# Reading a Nanobody Interface, One Variant at a Time

The target is a DUF4183 domain-containing protein from Amphibacillus, and the binder is a nanobody. Both chains are numbered sequentially from their first residue, so antibody numbering schemes do not apply.

Target sequence: MNKHRIKGTQVYDWTKKKQCIKISVPIRSAALSIRAETYQYNAQSDGEKYTYTNADERTEYGNRGILDPKKMTLVNLYVNGVLQPTNTYAVKEGELRFQTDRPPIADAPIILHFIKLYLT

Starting binder sequence: EVQLVESGGGLVQPGGSLRLSCAASGRTSSIVFMGWFRQAPGKGRELVASILLHNDEKYYPDSVEGRFTISRDNAKRMVYLQMNSLRAEDTAVYYCAALTLTRGVELFDYWGQGTQVTVSS

Here is the predicted structure of the unmutated complex.
Amino acid sequence: MNKHRIKGTQVYDWTKKKQCIKISVPIRSAALSIRAETYQYNAQSDGEKYTYTNADERTEYGNRGILDPKKMTLVNLYVNGVLQPTNTYAVKEGELRFQTDRPPIADAPIILHFIKLYLT
Amino acid sequence: EVQLVESGGGLVQPGGSLRLSCAASGRTSSIVFMGWFRQAPGKGRELVASILLHNDEKYYPDSVEGRFTISRDNAKRMVYLQMNSLRAEDTAVYYCAALTLTRGVELFDYWGQGTQVTVSS
């Protein structure tokens, strides 16, 4: 099972590398530099459980676990490639809990996308 | 949409102080950054203070550090720029700016209309 199938494209392994994104705000006379760091926690649904932890992480894609959302600028959950509404789950450091009537469908990729912005 | 309205500009003597205010309205919950920029006649717009809203990390360029302070009041959705020890070279139009980061991971910038600060004897 391969997270690369989420978009149908080959994805670079970001788990061992910080990403720096210089964001230039296109205000014609101004430049704003903001650095971003991103990380993806990757797991796969067993079709039954509602709670995912650091032990569930697919380590071929990363081993940092589920990061503390209070330290992040944005945290998104994707299940089977679909961005999930925030009221369908809860995240805290080391734990993702689904708050839906049914668990994610078996074999569905589960991705938490963490984004943290810094001033430069 | 986010709307920003600055206030507090005016004429002040060198060495004086002035406090600028920026009121944010609209979809303010997605704002991740706020800052103050200034533009003097014939010059480009420059950042003079900024704050990241998730951790209150602040930035000032050397030209204003120790003299300018950015702060915010989340309950009133306000951002302030306290300007002390003002100099003639601080004369400019000051703009409030905000960045929003959507759940689609899209970044948008918003700007106020600007407020004039004039430092003159």

Every structure and every outcome here is computed; nobody has measured binding.

In the starting model, all three CDR loops meet the target. In CDR1, V32 and F33 rest on an oily patch that includes the target's L117, with F33 also reaching L32 and L119. In CDR2, L52 covers the target's L117, Y118 and L119, while H54 hydrogen-bonds to T73. In CDR3, R103 is the busiest residue: its backbone bonds to the target's N76, and its side chain bonds to N76, Y89 and the backbone of Q84. Nearby, V105 sits against the target's I115, and the framework residue W111 meets I27.

Each variant below is compared with the running best, which at first is this starting design.

## 1. F33->I + L52->E + L107->I

Would one anticipate that this variant, with changes in all three CDRs, binds the target less well than the running best?

Prediction: Yes, much weaker binding is anticipated. F33 and L52 both lie on the target's oily L117–L119 stretch, and L107 only grazes I23. With all three changed, the model no longer settles on a trustworthy placement, so there are no new contacts to read and no way to say which change matters. The starting design remains the running best.

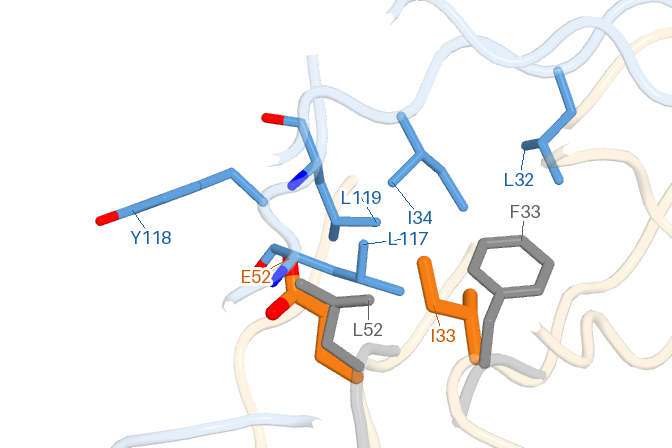
Close-up of L52->E and F33->I laid onto the earlier pose, with old side chains gray, new ones orange, and the target's L32, I34, L117, Y118 and L119 blue. Each close-up shows one of several predicted models, with close polar atoms joined by dashes; the text goes by what most predictions agree on, which may be fewer bonds.

## 2. L52->E + V105->L + D109->L

Could you say whether this trio, one change in CDR2 and two in CDR3, makes a weaker binder of the target?

Prediction: Not weaker; stronger, in fact. E52 swaps oily contact for a salt bridge with the target's K116. L105 still covers I115, and L109, where an aspartate merely grazed I27, now packs against L32 and pairs backbone to backbone with H4. The whole pose shifts, and H54 now bonds to the backbone of K70 rather than to T73. A likely reason is better matching: acid beside lysine, leucine beside leucine. All three changes carry forward.

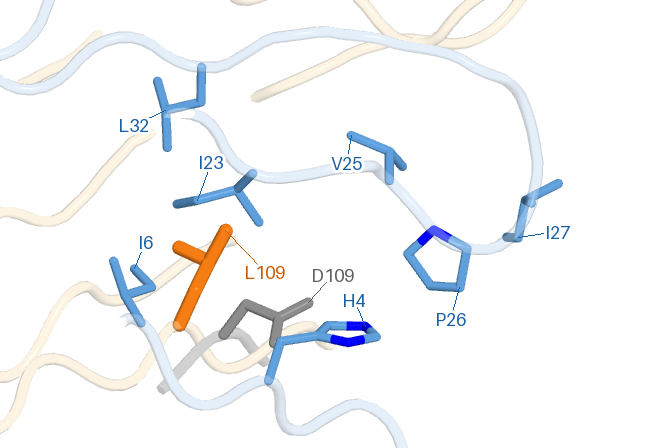
Close-up of D109->L, with the target's H4, I6, I23, V25, P26, I27 and L32.

## 3. F33->Y + R103->Q + F108->Y

Does this variant strengthen the binder's predicted hold on the target?

Prediction: No, binding gets weaker. Y33 keeps its contact with the target's L119 and gains a hydrogen bond to the backbone of L117. Y108 still covers K3 and R5, as F108 did. Q103 keeps its bonds to N76 but loses those to Y89 and the Q84 backbone, along with the packing on T86. Glutamine is shorter than arginine and uncharged, which probably explains the lost reach. The running best stands.

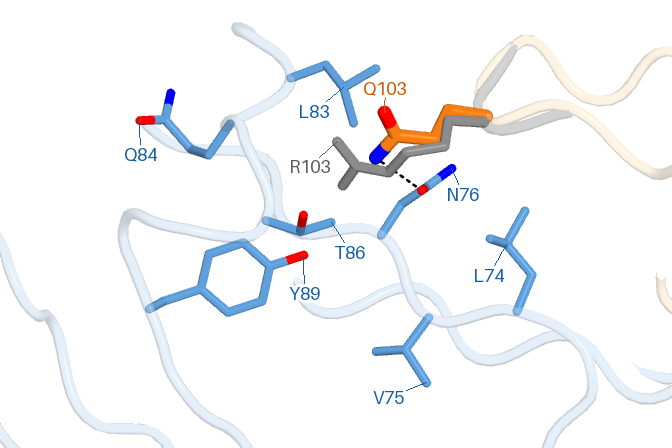
Close-up of R103->Q, with the target's L74, V75, N76, L83, Q84, T86 and Y89.

## 4. L105->F + E106->F + F108->L

Following these three neighboring CDR3 changes, how does the binder compare with the running best?

Prediction: It is expected to bind much worse. F105 actually spreads its contact, from the target's I115 alone to L74, H113 and I115. But E106 had a salt bridge with R5, and F106 has no steady contact. L108 also loses the hold that F108 had on K3 and R5. Phenylalanine cannot replace glutamate's charge, a plausible part of the loss, though the three changes cannot be separated. None is kept.

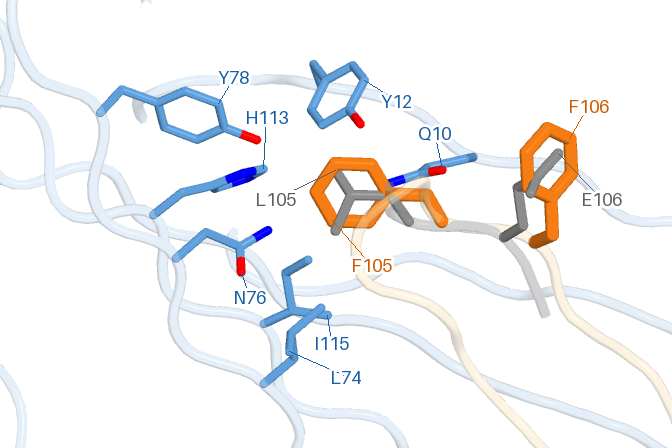
Close-up of L105->F and E106->F, with the target's Q10, Y12, L74, N76, Y78, H113 and I115.

## 5. V32->A + L107->F + Y110->V

Up, down or flat: how does this variant, with one change in CDR1 and two in CDR3, affect predicted binding?

Prediction: Down, and steeply. A32 only grazes the target's T73, where V32 packed firmly. F107 still meets I6 and adds L117, but the backbone pairing with I6 disappears. V110 no longer reaches K3, as Y110 did. Two of the new side chains are smaller than the old, so lost contact area is a reasonable inference. The running best is unchanged.

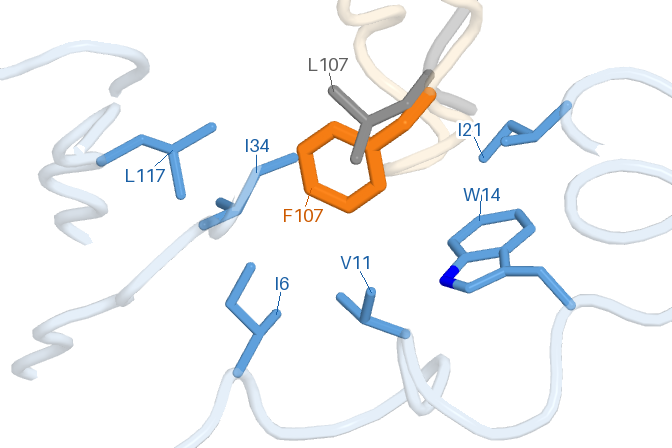
Close-up of L107->F, with the target's I6, V11, W14, I21, I34 and L117.

## 6. E57->D + L105->P + F108->Y

Would one anticipate weaker binding than the running best from this variant, which puts a proline in CDR3?

Prediction: No, comparable binding is anticipated. P105 still packs on the target's I115, and Y108 still covers K3 and R5. E57 only brushed K116, so D57 gives up little by losing touch. Elsewhere, L101 gains T73 while H54 loses its bond to the K70 backbone. The likely reason for the tie is that the main contacts survive. With no gain, the running best stays as it was.

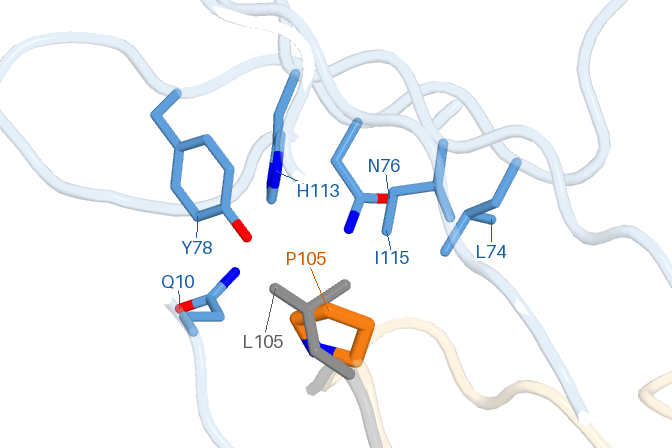
Close-up of L105->P, with the target's Q10, L74, N76, Y78, H113 and I115.

## 7. E57->Q + R103->V + Y110->D

Could you say whether this variant, which replaces the arginine in CDR3, is a weaker binder of the target?

Prediction: Yes, a much weaker one. V103 keeps the backbone bond to the target's N76 and some packing on L83, but every hydrogen bond made by the arginine side chain is gone. D110 loses Y110's contact with K3, and Q57 loses only a light touch on K116. Valine's side chain cannot hydrogen-bond, which probably contributes. Nothing is carried forward.

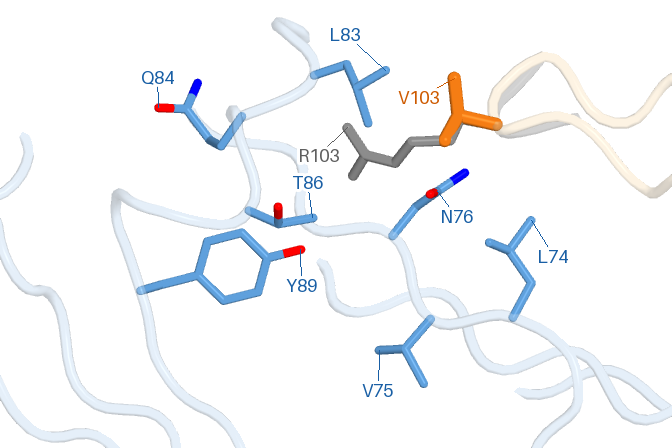
Close-up of R103->V, with the target's L74, V75, N76, L83, Q84, T86 and Y89.

## 8. F33->R + T102->Q + R103->Y

Does this variant, which moves an arginine into CDR1 and removes one from CDR3, strengthen predicted binding?

Prediction: No, binding gets much weaker. R33 still lies along the target's Y118 and L119, but Y103 makes no steady contact at all, so the whole R103 network vanishes. Q102 also loses a faint touch on L74. The pose shifts, bringing F37 and L47 onto L119 but pulling L105 off I115 and L109 off L32. The new contacts presumably do not repay the lost polar ones. The running best holds.

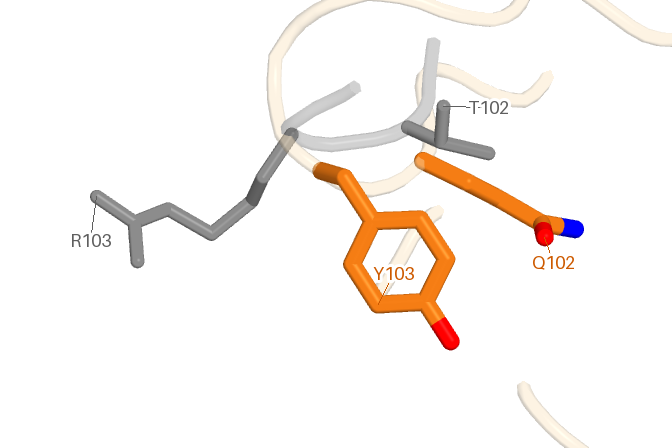
Close-up of R103->Y and T102->Q, with the old binder laid onto the new pose; no target residue is close enough to be drawn.

## 9. F33->Y + E52->N + L107->I

Following these changes, one in each CDR, how does the binder compare with the running best?

Prediction: It is expected to bind worse. Y33 packs on the target's Y118 and L119 and bonds to the L119 backbone. I107 keeps its pairing with I6 and adds I34. The clear loss is at position 52, where N52 merely grazes L117 and the salt bridge with K116 is gone. Asparagine carries no charge, so that loss may well outweigh the gains. All three changes are dropped.

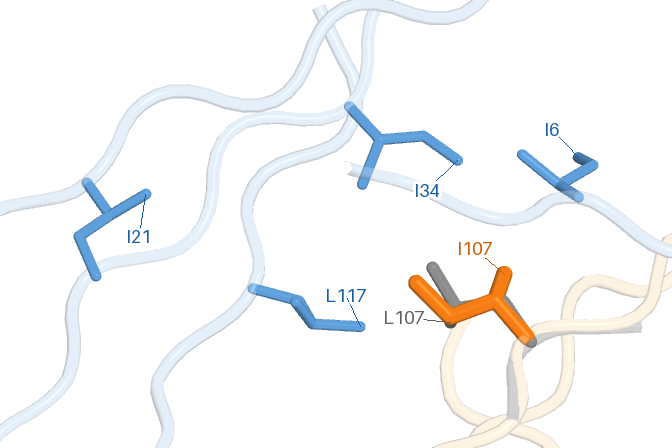
Close-up of L107->I, with the target's I6, I21, I34 and L117.

## 10. S50->T + E52->T + L105->D

Up, down or flat: what does this variant, with two changes in CDR2 and one in CDR3, do to predicted binding?

Prediction: Down, by a wide margin. The model finds no dependable placement, so only the old contacts can be discussed: E52's salt bridge with the target's K116, L105's packing on I115, and S50's light touch on L119. Setting a charged aspartate against oily I115 is a poor match and may contribute. The running best remains.

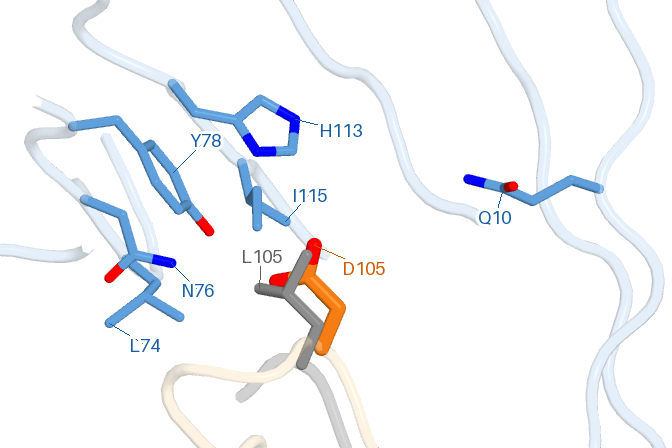
Close-up of L105->D, with the target's Q10, L74, N76, Y78, H113 and I115.

## 11. E52->W + F108->P + L109->I

Would one anticipate weaker binding than the running best when a tryptophan enters CDR2 alongside two CDR3 changes?

Prediction: Yes, much weaker binding is anticipated. W52 packs on the target's L117 and Y118 but cannot form a salt bridge with K116. P108 keeps R5 and loses K3, while I109 trades L32 and the H4 pairing for I6. The pose shifts, and R103 loses its bonds to N76. More oily contact seemingly fails to make up for lost polar bonds. The variant is set aside.

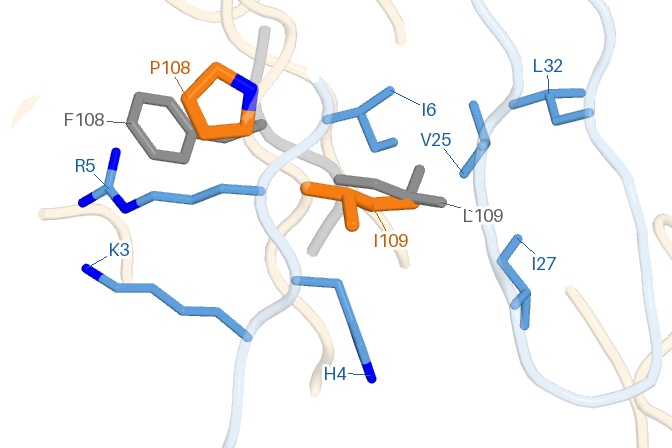
Close-up of L109->I and F108->P, with the target's K3, H4, R5, I6, V25, I27 and L32.

## 12. E52->N + F108->L + L109->F

Could you say whether this variant, with one CDR2 change and two in CDR3, is a weaker binder of the target?

Prediction: Yes, a weaker binder. L108 still covers the target's K3 and R5, and F109 keeps both L32 and the backbone pairing with H4. F33 even gains Y118. What goes missing is the salt bridge between E52 and K116, since N52 only brushes L117. Losing that charge pair is the likeliest reason visible in the contacts. The running best stays put.

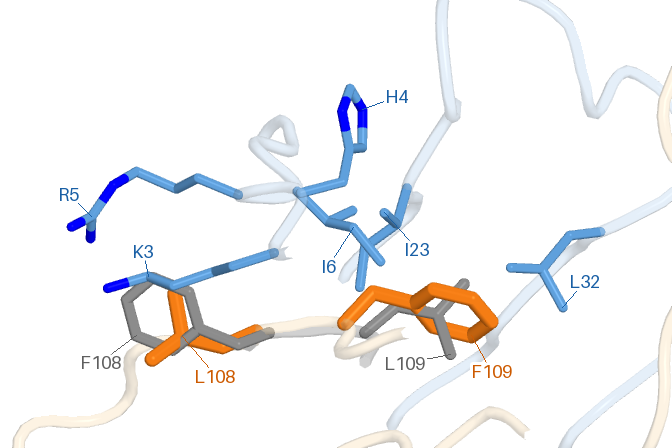
Close-up of L109->F and F108->L, with the target's K3, H4, R5, I6, I23 and L32.

## 13. V32->H + N55->E + L99->Y

Does this variant, with one change in each CDR, strengthen predicted binding?

Prediction: No, binding gets much weaker. H32 still packs on the target's T73, and E55 even forms a new salt bridge with K116. Y99 moves from I34 to L32, while L107 picks up I34. These contacts do not explain so large a drop, and the three changes cannot be told apart. The running best is kept.

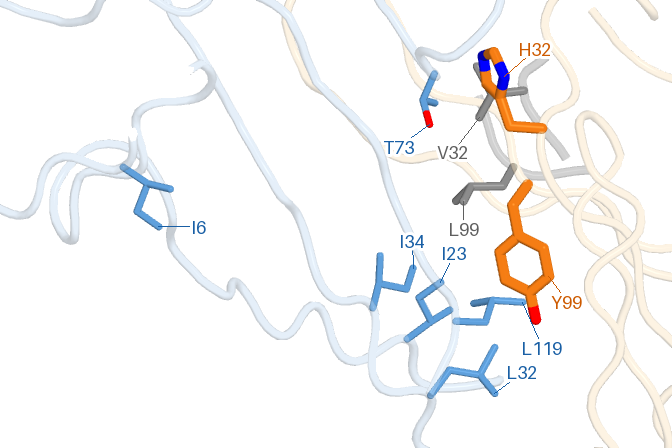
Close-up of L99->Y and V32->H, with the target's I6, I23, L32, I34, T73 and L119.

## 14. L105->V + L107->N + F108->S

Following these three CDR3 changes, how does the binder compare with the running best?

Prediction: It is expected to bind much worse. Again the model gives no placement worth trusting. Before the change, L105 packed on the target's I115, L107 on I6, and F108 on K3 and R5. Asparagine and serine are polar and smaller than the residues they replace, so weaker oily contact is a fair guess. The changes go no further.

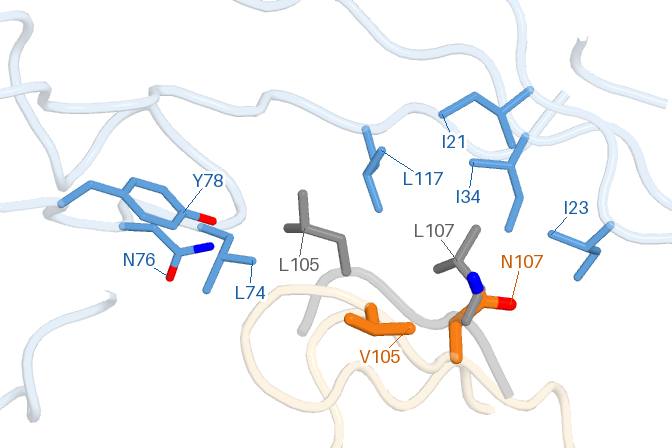
Close-up of L107->N and L105->V, with the target's I21, I23, I34, L74, N76, Y78 and L117.

## 15. F33->I + D56->G + K58->T

Up, down or flat: how does this variant, with one CDR1 change and two in CDR2, affect predicted binding?

Prediction: Up. I33 keeps the contacts F33 had with the target's L117 and L119, while positions 56 and 58 have no steady contact before or after. The pose shifts: F37 and L47 now reach L119, and N55 bonds to the backbone of K70. In exchange, L105 leaves I115, L107 leaves I6, and F108 leaves K3. Isoleucine is smaller but still oily, which suits this patch; whether it drives the shift is unclear. All three changes carry forward.

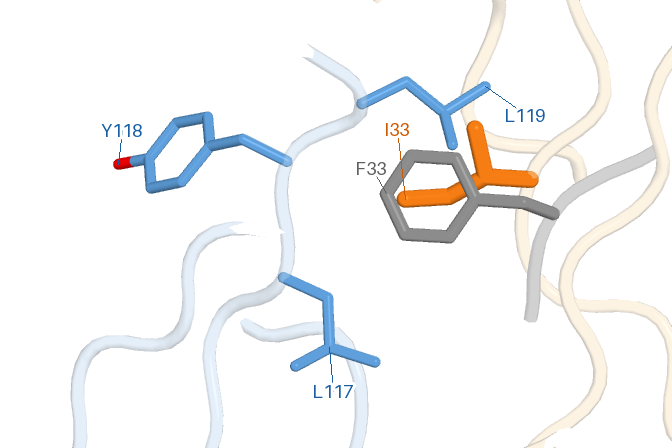
Close-up of F33->I, with the target's L117, Y118 and L119.

## 16. H54->G + L107->I + F108->N

Would one anticipate weaker binding than the running best when CDR2 loses its histidine and CDR3 changes at two positions?

Prediction: No; better binding is anticipated. G54 gives up hydrogen bonds to the backbone of the target's K70 and M72. I107 moves from I34 to L117, N108 lightly touches K3 where F108 had no steady contact, and L101 gains T73. The added oily contact may help, but the contacts alone do not show why losing H54's bonds is affordable. All three changes carry forward.

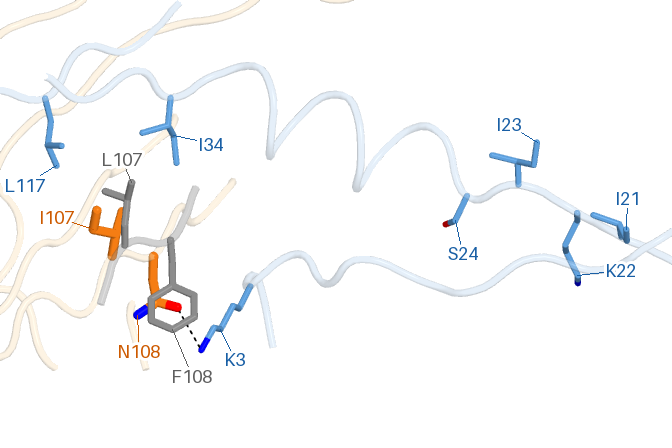
Close-up of L107->I and F108->N, with the target's K3, I21, K22, I23, S24, I34 and L117.

## 17. V32->T + L101->M + L109->V

Could you say whether this variant, with one CDR1 change and two in CDR3, is a weaker binder of the target?

Prediction: Yes, a much weaker one. T32 still packs on the target's T73, and M101 keeps its contacts while adding I115. V109, however, only grazes I34, where L109 packed on both A30 and I34. Valine is shorter than leucine, which may account for that loss, though hardly for the whole drop. The changes are not kept.

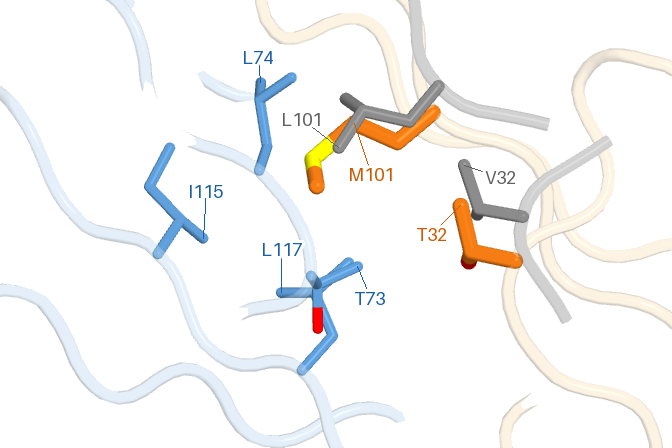
Close-up of L101->M and V32->T, with the target's T73, L74, I115 and L117.

## The final design and what this target wants

The overall best is the variant from trial 16, predicted to bind far better than the starting design, with a confidently modelled interface.

Final binder sequence: EVQLVESGGGLVQPGGSLRLSCAASGRTSSIVIMGWFRQAPGKGRELVASIELGNGETYYPDSVEGRFTISRDNAKRMVYLQMNSLRAEDTAVYYCAALTLTRGLEINLYWGQGTQVTVSS

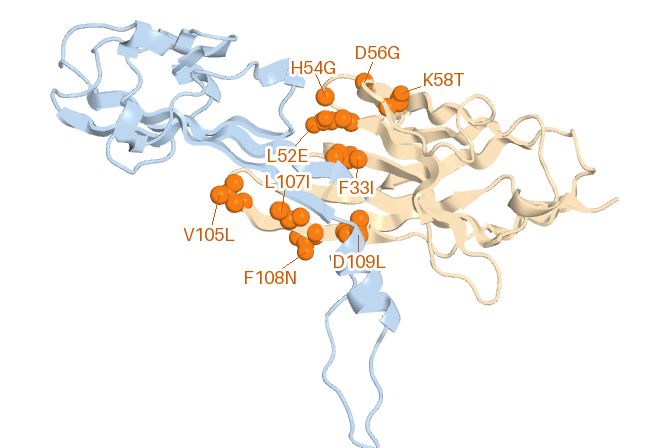
The whole final complex, with the target pale blue, the binder pale orange, and the side chains that differ from the start shown as orange spheres.

The predictions favor an oily center with well-placed polar contacts around it. The center is the target's I34, L74, I115, L117 and L119. Binder positions 33, 99, 101, 105, 107 and 109 face it, and they favor mid-sized oily side chains. Isoleucine serves at 33 and 107, although both changes also appear in losing combinations. Leucine serves at the other four. Position 105 tolerates proline, but aspartate there belongs to a variant with no trustworthy pose. Valine at 32 is also worth keeping: alanine, histidine and threonine all appear in much weaker variants.

Two polar positions stand out. R103 holds the target's N76, Y89 and Q84, and each variant that replaces it is predicted to be weaker. At 52, glutamate pairs with K116, and the variants that swap it for asparagine, threonine or tryptophan all lose ground. Other changes accompany every one of these, so the evidence is consistent rather than conclusive.

Positions 54, 56 and 58 accept small residues in the final design, and 108 needs no firm contact there. What to avoid, on these predictions, is giving up the arginine network or the charge pair with K116 for extra oily surface, and judging a change by its new contacts alone, since several weaker variants gain some.